# Designing a nanobody against acyl carrier protein

The target is a bacterial acyl carrier protein.

Target sequence: MTNRDKYDQVFMDCFAVPRDALNEAFVYQCVPAWDSVGHMGMIAALEDTFGIMMETDDIIEFGSYTIGVDKLKKYGVEL

Starting nanobody, numbered sequentially along the chain: DVQLVESGGGLVQPGGSLRLSCAASESISSKAVMAWYRQGPGEQRELVAVIDDKGRARYADSVKGRFTISRDNAKNMVYLLMSNLRPEDTAVYYCNRLMDGPWGQGTQVTVSS

Structure prediction before any mutation:
């Protein structure tokens, strides 16, 4: 699986959405599952998937699917 | 409509300890992820500690090993135990749900010799 495929799989698993929902409009709380609990679950899954530990500021700034792509660059993960 | 009231701040010497409390006025979901933030003089508010609905905690690197966040869902309370305090921990401390507003008045912590 590509890094992008792994990234997308985390979102699909955590939020029970199809891949075609994952675009610039997919933002925090756009579906009921992406609340604060779902958010931390998603962060933890990304950390496990890519072997990284996200800083607290990056966690709270991770407001959308597309913002997350940029955030992961800081950790050496190119999607 | 949820009000969060922070308390427990004060003046303390370096190396000292304080325990901050956060009381919700009502209806904070026991499933919400709760956090402590702080804002030092002339600085932006920063996330200090997070506690999820299962009691799992995360900390900013600057406080890791010195601060402990905890929660009591039955009482709608969140706590921050601060130990080995340093002058750079001086700030107004705020409690809130993760990624949410509005903010309360906070509680001032001043670490000075």
């Amino acid at each position: 699986m590509t890094n992008r495929d792994k990234y997308d799989q985390v979102f699909m698993d955590c939020f029970a959405v199809p891949r075609d929902a994952l675009n610039e409009a997919f933002v925090y709380q756009c579906v009921p599952a992406w609340d604060s609990v779902g958010h931390m679950g998603m962060i933890a899954a990304l950390e496990d998937t890519f072997g990284i530990m996200m800083e607290t500021d990056d966690i709270i700034e991770f407001g959308s699917y597309t913002i997350g792509v940029d955030k992961l660059k800081k950790y050496g993960v190119e999607l | 409509d949820v009000q969060l009231v922070e308390s427990g701040g004060g003046l303390v010497q370096p190396g000292g300890s304080l325990r901050l409390s956060c009381a919700a006025s009502e209806s904070i979901s026991s499933k919400a992820v709760m956090a402590w933030y702080r804002q030092g003089p002339g600085e932006q508010r920063e996330l200090v500690a997070v506690i999820d609905d299962k009691g799992r905690a995360r900390y900013a690197d600057s406080v890791k090993g010195r601060f402990t966040i905890s929660r009591d869902n039955a009482k709608n309370m969140v706590y921050l135990l601060m130990s080995n305090l340093r002058p750079e921990d001086t700030a107004v401390y705020y409690c809130n749900r993760l990624m949410d507003g509005p903010w309360g008045q906070g509680t001032q912590v001043t670490v000075s010799s």

Every structure here, and every gain or loss in binding, is a computational estimate rather than a measurement.

Round 1. With D53K/L98R installed, the nanobody is predicted to be a far weaker binder than the starting design, which remains the current lead. Originally, D53 in CDR2 rests against target V37, and L98 in CDR3 against target M40 and I60. The variant cannot be placed reliably on the target, possibly because two positive charges suit this greasy surface poorly.

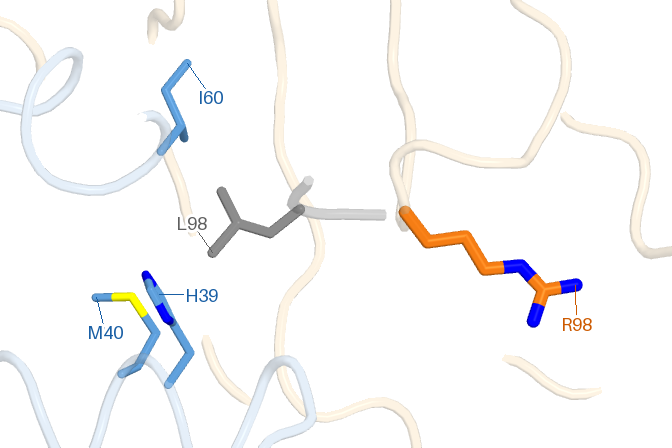
L98R overlaid on the earlier pose near target H39, M40 and I60, with the old side chain gray, the new one orange and target residues blue. Each close-up shows one of several predicted models, with close polar atoms joined by dashes; the description keeps to bonds found in a majority of the models.

Round 2. For V33I/R58H, the model expects binding to fall sharply. In the lead, CDR1's V33 touches target S36, V37 and M40, and its backbone hydrogen-bonds to S36. Binder R58 lies against target M40 and I59 and forms a salt bridge with E47. No dependable complex emerges to show which change does the damage.

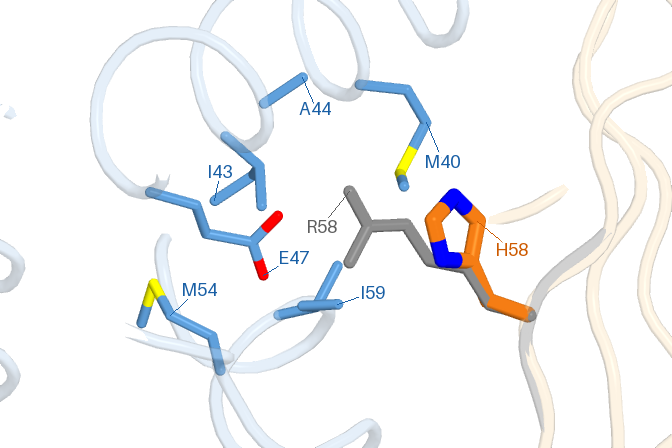
R58H overlaid on the earlier pose, near target M40, E47 and I59.

Round 3. Computationally, the nanobody carrying D53H/R58Y binds far less favorably than the current lead. Rings replace the charged side chains facing target V37 and E47. Their shapes may fit poorly, but the binding pose is too uncertain to tell.

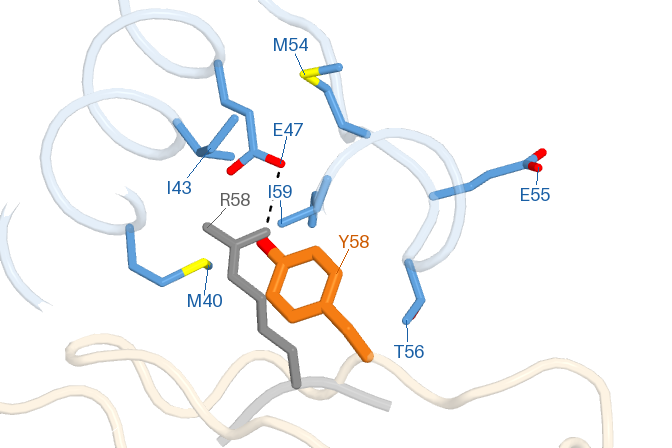
R58Y with target M40, E47, T56 and I59.

Round 4. With K31F/R58Y, predicted affinity drops steeply. Binder K31 only grazes target V37 in the lead, and the variant has no convincing pose. Tyrosine at 58 is common to this loss and the last, which makes it a suspect without isolating its effect.

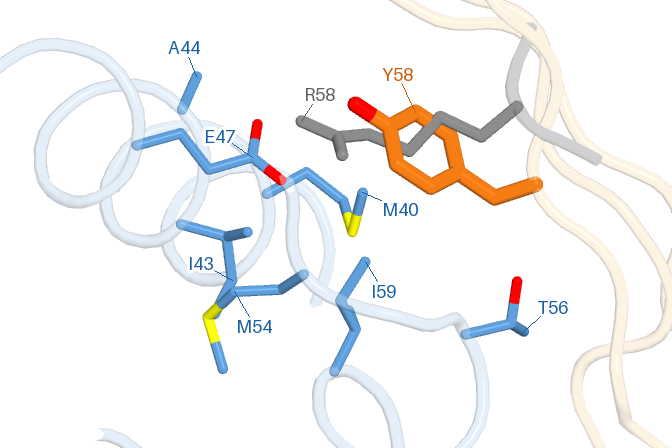
R58Y with target M40, A44, E47 and I59.

Round 5. Introduced into the nanobody, K31H/V33H severely compromises modelled affinity. The new contacts cannot be assigned with confidence. Binder V33 sits against target S36, V37 and M40, where a larger, more polar histidine may be hard to accommodate.

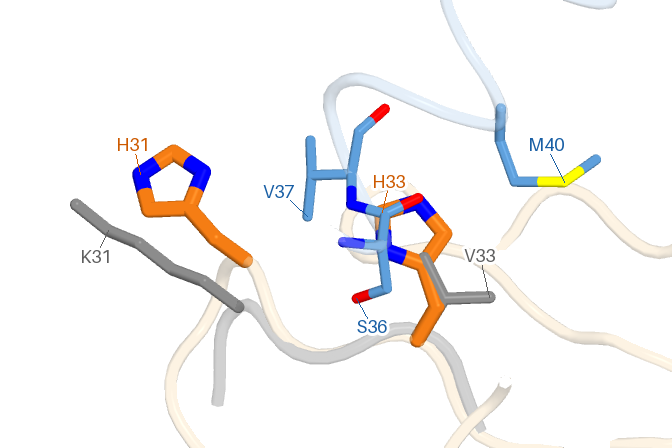
V33H and K31H overlaid on the earlier pose, near target S36, V37 and M40.

Round 6. The model says R58K/L98P/M99Y greatly weakens the interface. Three contacting binder residues change at once, including M99, which nestles against target Y28, H39 and I60. No trustworthy pose results. Proline restricts the backbone and tyrosine is less pliable than methionine, so CDR3 may lose its fit.

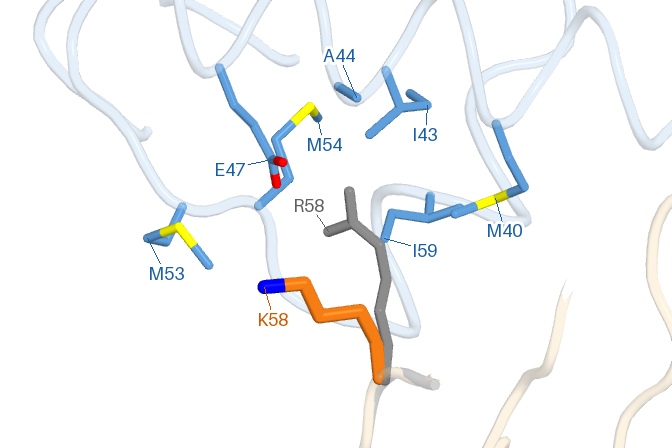
R58K overlaid on the earlier pose, near target M40, E47 and I59.

Round 7. With A32D/V33I/R58N installed, the nanobody is expected to be a much poorer binder. Its A32, which just brushes target S36, becomes charged, V33 grows, and the side chain reaching target E47 shortens. Without a reliable complex, the cause stays open.

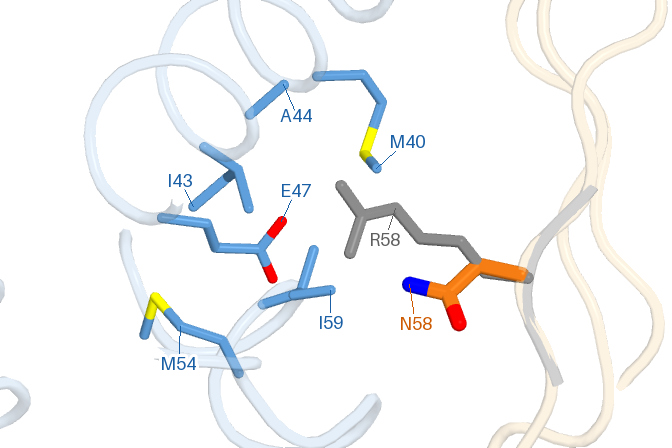
R58N overlaid on the earlier pose, near target M40, E47 and I59.

Round 8. For K31R/R58H, the model expects binding to rise, making this the current lead. Binder R31 skims target V37 as the lysine did. H58 hydrogen-bonds to target E47 and lies against both E47 and I59. Meanwhile, binder R56 takes over the salt bridge to E47, and binder D52 picks up target M40.

The gain may come from neighbors sharing the work R58 did. Since round 2 also contained R58H, the accompanying change evidently matters, and suspicion there shifts toward V33I.

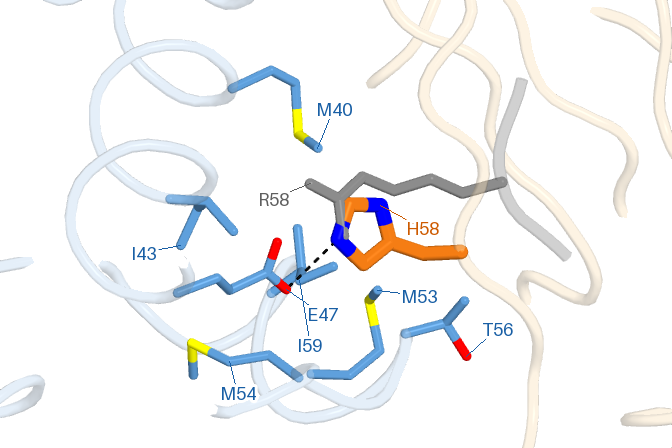
R58H with target M40, E47, M53 and I59.

Round 9. Computationally, the nanobody carrying A57I/D100E/G101E binds far more favorably and becomes the current lead. Binder position 57 gives up a faint contact with target M53, the longer E100 just reaches target S36, and E101 has no lasting partner on the target. Binder R56 even loses its salt bridge to target E47. These contacts do not explain the gain, though altered loop shape is a possibility.

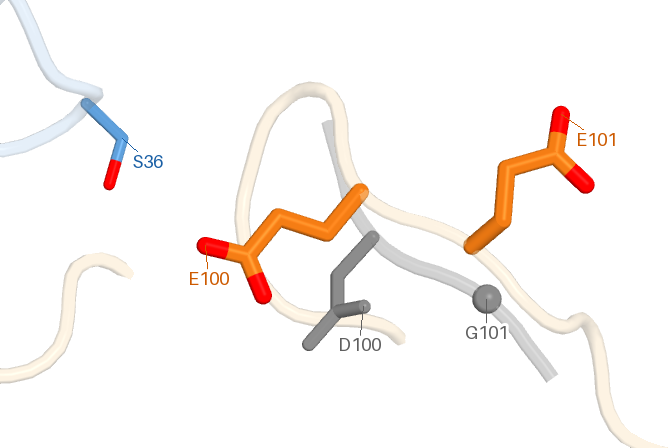
D100E and G101E with target S36.

Round 10. With M34L/D53S, predicted affinity rises, and both changes join the current lead. Neither new residue holds a steady contact with the target. Elsewhere, binder R56 now forms salt bridges with both target E47 and D48, and H58 settles against E47, while binder V33 and D52 release target V37 and M40, respectively. Removing a negative charge from CDR2 may ease its approach to this acidic patch, although M34L could also contribute.

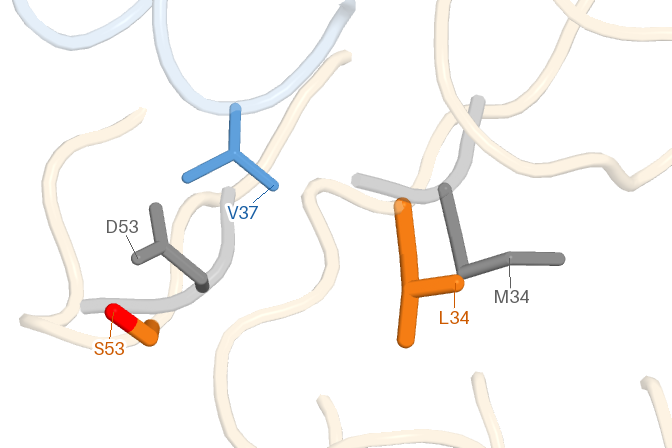
D53S and M34L with target V37.

Round 11. Introduced into the new lead, R31W/R56K/M99Y badly compromises computed affinity. The variant finds no credible pose. Lysine keeps the charge of binder R56 but lacks the broad guanidinium group that can span target E47 and D48. That could matter, as could the added rings near target V37 and Y28.

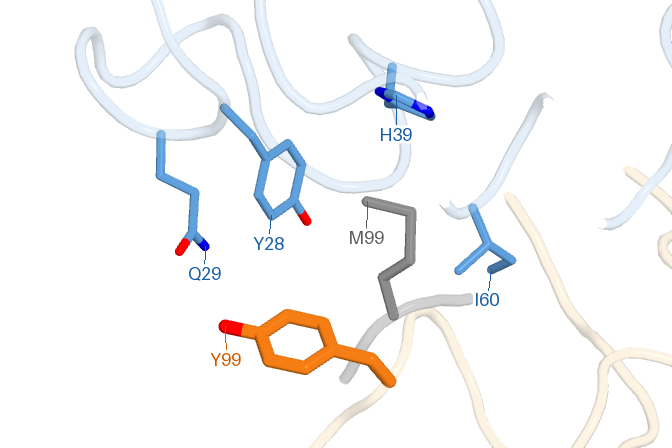
M99Y overlaid on the earlier pose, near target Y28, H39 and I60.

Round 12. The model says Y59F/L98F weakens the interface substantially. Binder position 59 grazes target T56 either way. In the lead, L98 touches target M40 and makes a backbone hydrogen bond to S36. F98 spreads across target S36, H39, M40 and I59 but loses that bond, while binder M99 and E100 lose target I60 and S36, respectively. The ring may gain its contacts by displacing the loop around it.

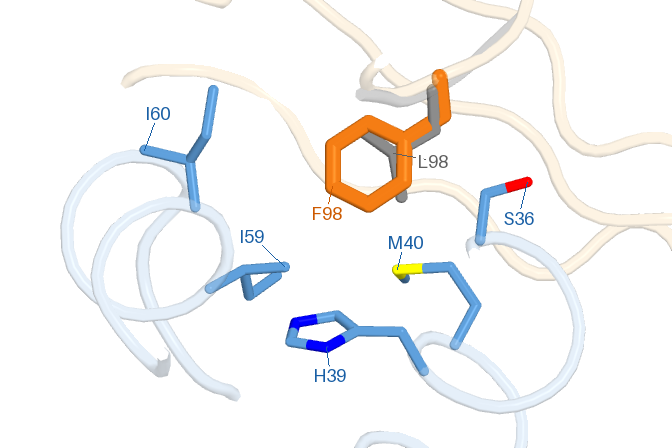
L98F with target S36, H39, M40, I59 and I60.

Round 13. With R31K/L98E installed, the nanobody is predicted to be a far inferior binder. It has no well-defined pose. R31K restores the starting residue at the fringe of the interface, so the likelier problem is a carboxylate at 98 facing the target's nonpolar M40.

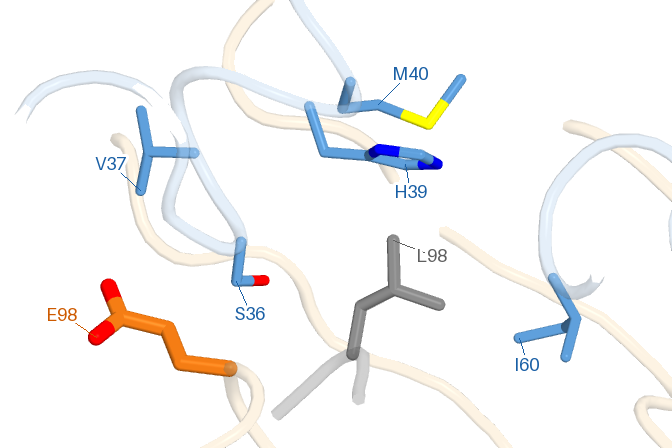
L98E overlaid on the earlier pose, near target S36, H39, M40 and I60.

Round 14. For L34M/I57A/L98F, the model expects binding to fall a long way. Binder M34 has no steady target contact, A57 brushes target M53 again, and F98 meets target H39, M40 and I59. Binder V33 regains target V37, and binder L47 and A60 add backbone hydrogen bonds to target T56. Yet CDR3 loses the same contacts at 99 and 100 as in round 12. This again suggests crowding by phenylalanine, though the two reversions may share the blame.

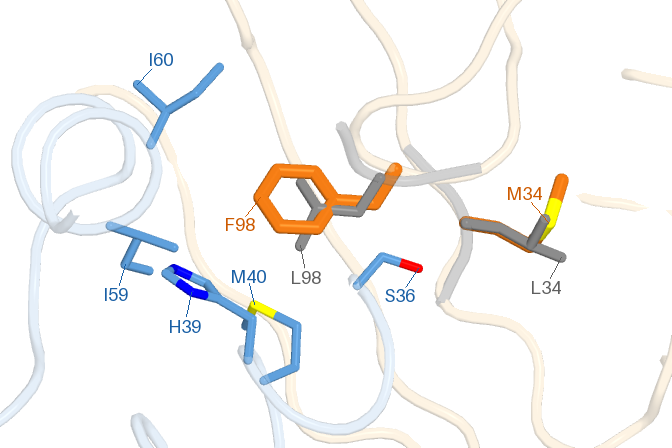
L98F and L34M with target H39, M40, I59 and I60.

Round 15. Computationally, the nanobody carrying H58A/L98V binds much less favorably than the current lead. Alanine cannot supply H58's hydrogen bond to target E47 or match its reach toward target M53 and I59, and valine offers target M40 a shorter side chain. Both could leave gaps, but there is no secure pose to confirm it.

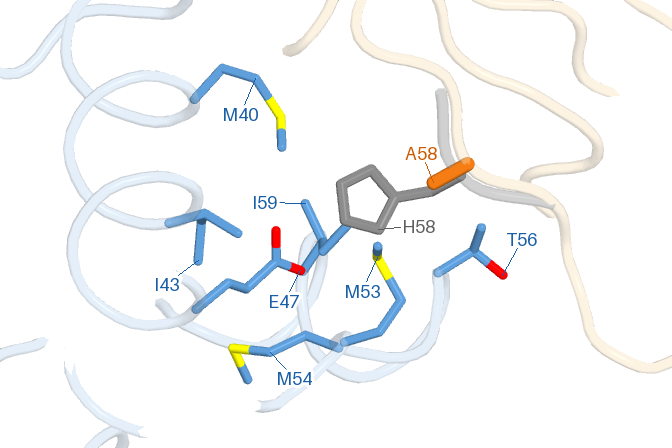
H58A overlaid on the earlier pose, near target E47, M53 and I59.

Round 16. With R56N/Y59Q, modelled affinity falls heavily. Binder R56 rests on target A44 and pairs with E47 and D48, whereas the short, neutral N56 makes no lasting contact. Q59 still skims target T56. Binder L47 also loses target I60, and binder L98 and E100 both let go of target S36. The missing salt bridges are a plausible cause, though Y59Q cannot be cleared.

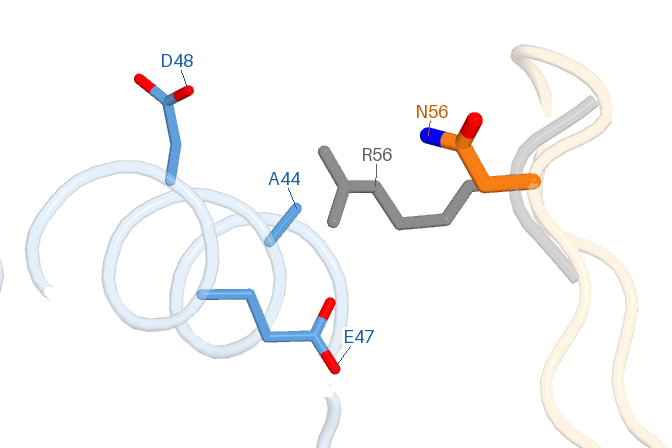
R56N with target A44, E47 and D48.

The best design overall comes from round 10 and carries K31R/M34L/D53S/A57I/R58H/D100E/G101E. It is predicted to bind far better than the starting nanobody, with a confidently modelled interface.

Final sequence: DVQLVESGGGLVQPGGSLRLSCAASESISSRAVLAWYRQGPGEQRELVAVIDSKGRIHYADSVKGRFTISRDNAKNMVYLLMSNLRPEDTAVYYCNRLMEEPWGQGTQVTVSS

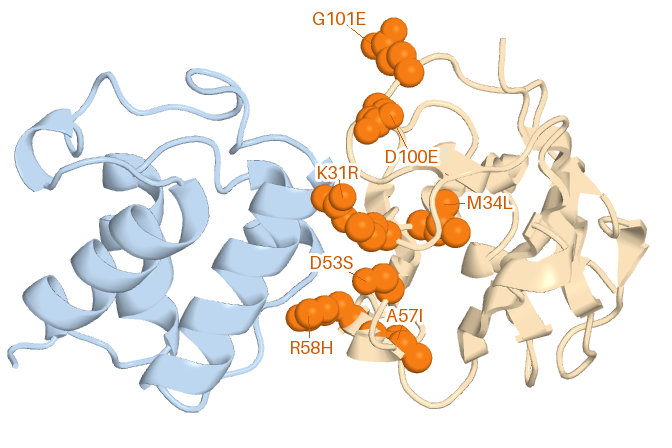
The final complex, with the target pale blue, the binder pale orange and side chains that differ from the start as orange spheres.

The predictions favor a binder that serves two surfaces on this target. For the acidic patch at target E47 and D48, they favor a long, positive arginine at binder position 56, beside a histidine at 58 that can both hydrogen-bond and pack. For the largely nonpolar surface around target M40 and I60, they favor moderately sized hydrophobic side chains: binder V33, L98 and M99, along with framework L47. Binder E100 and the L98 backbone engage target S36.

The predictions disfavor designs with a charge, proline or bulky ring at binder position 98, larger side chains at 33 or 99, or short ones at 56 or 58, although every change was tested in combination with others. Like charges also remain close together, with binder E46 near target D57 and binder D61 near target E55, and whether relieving them would help is untested.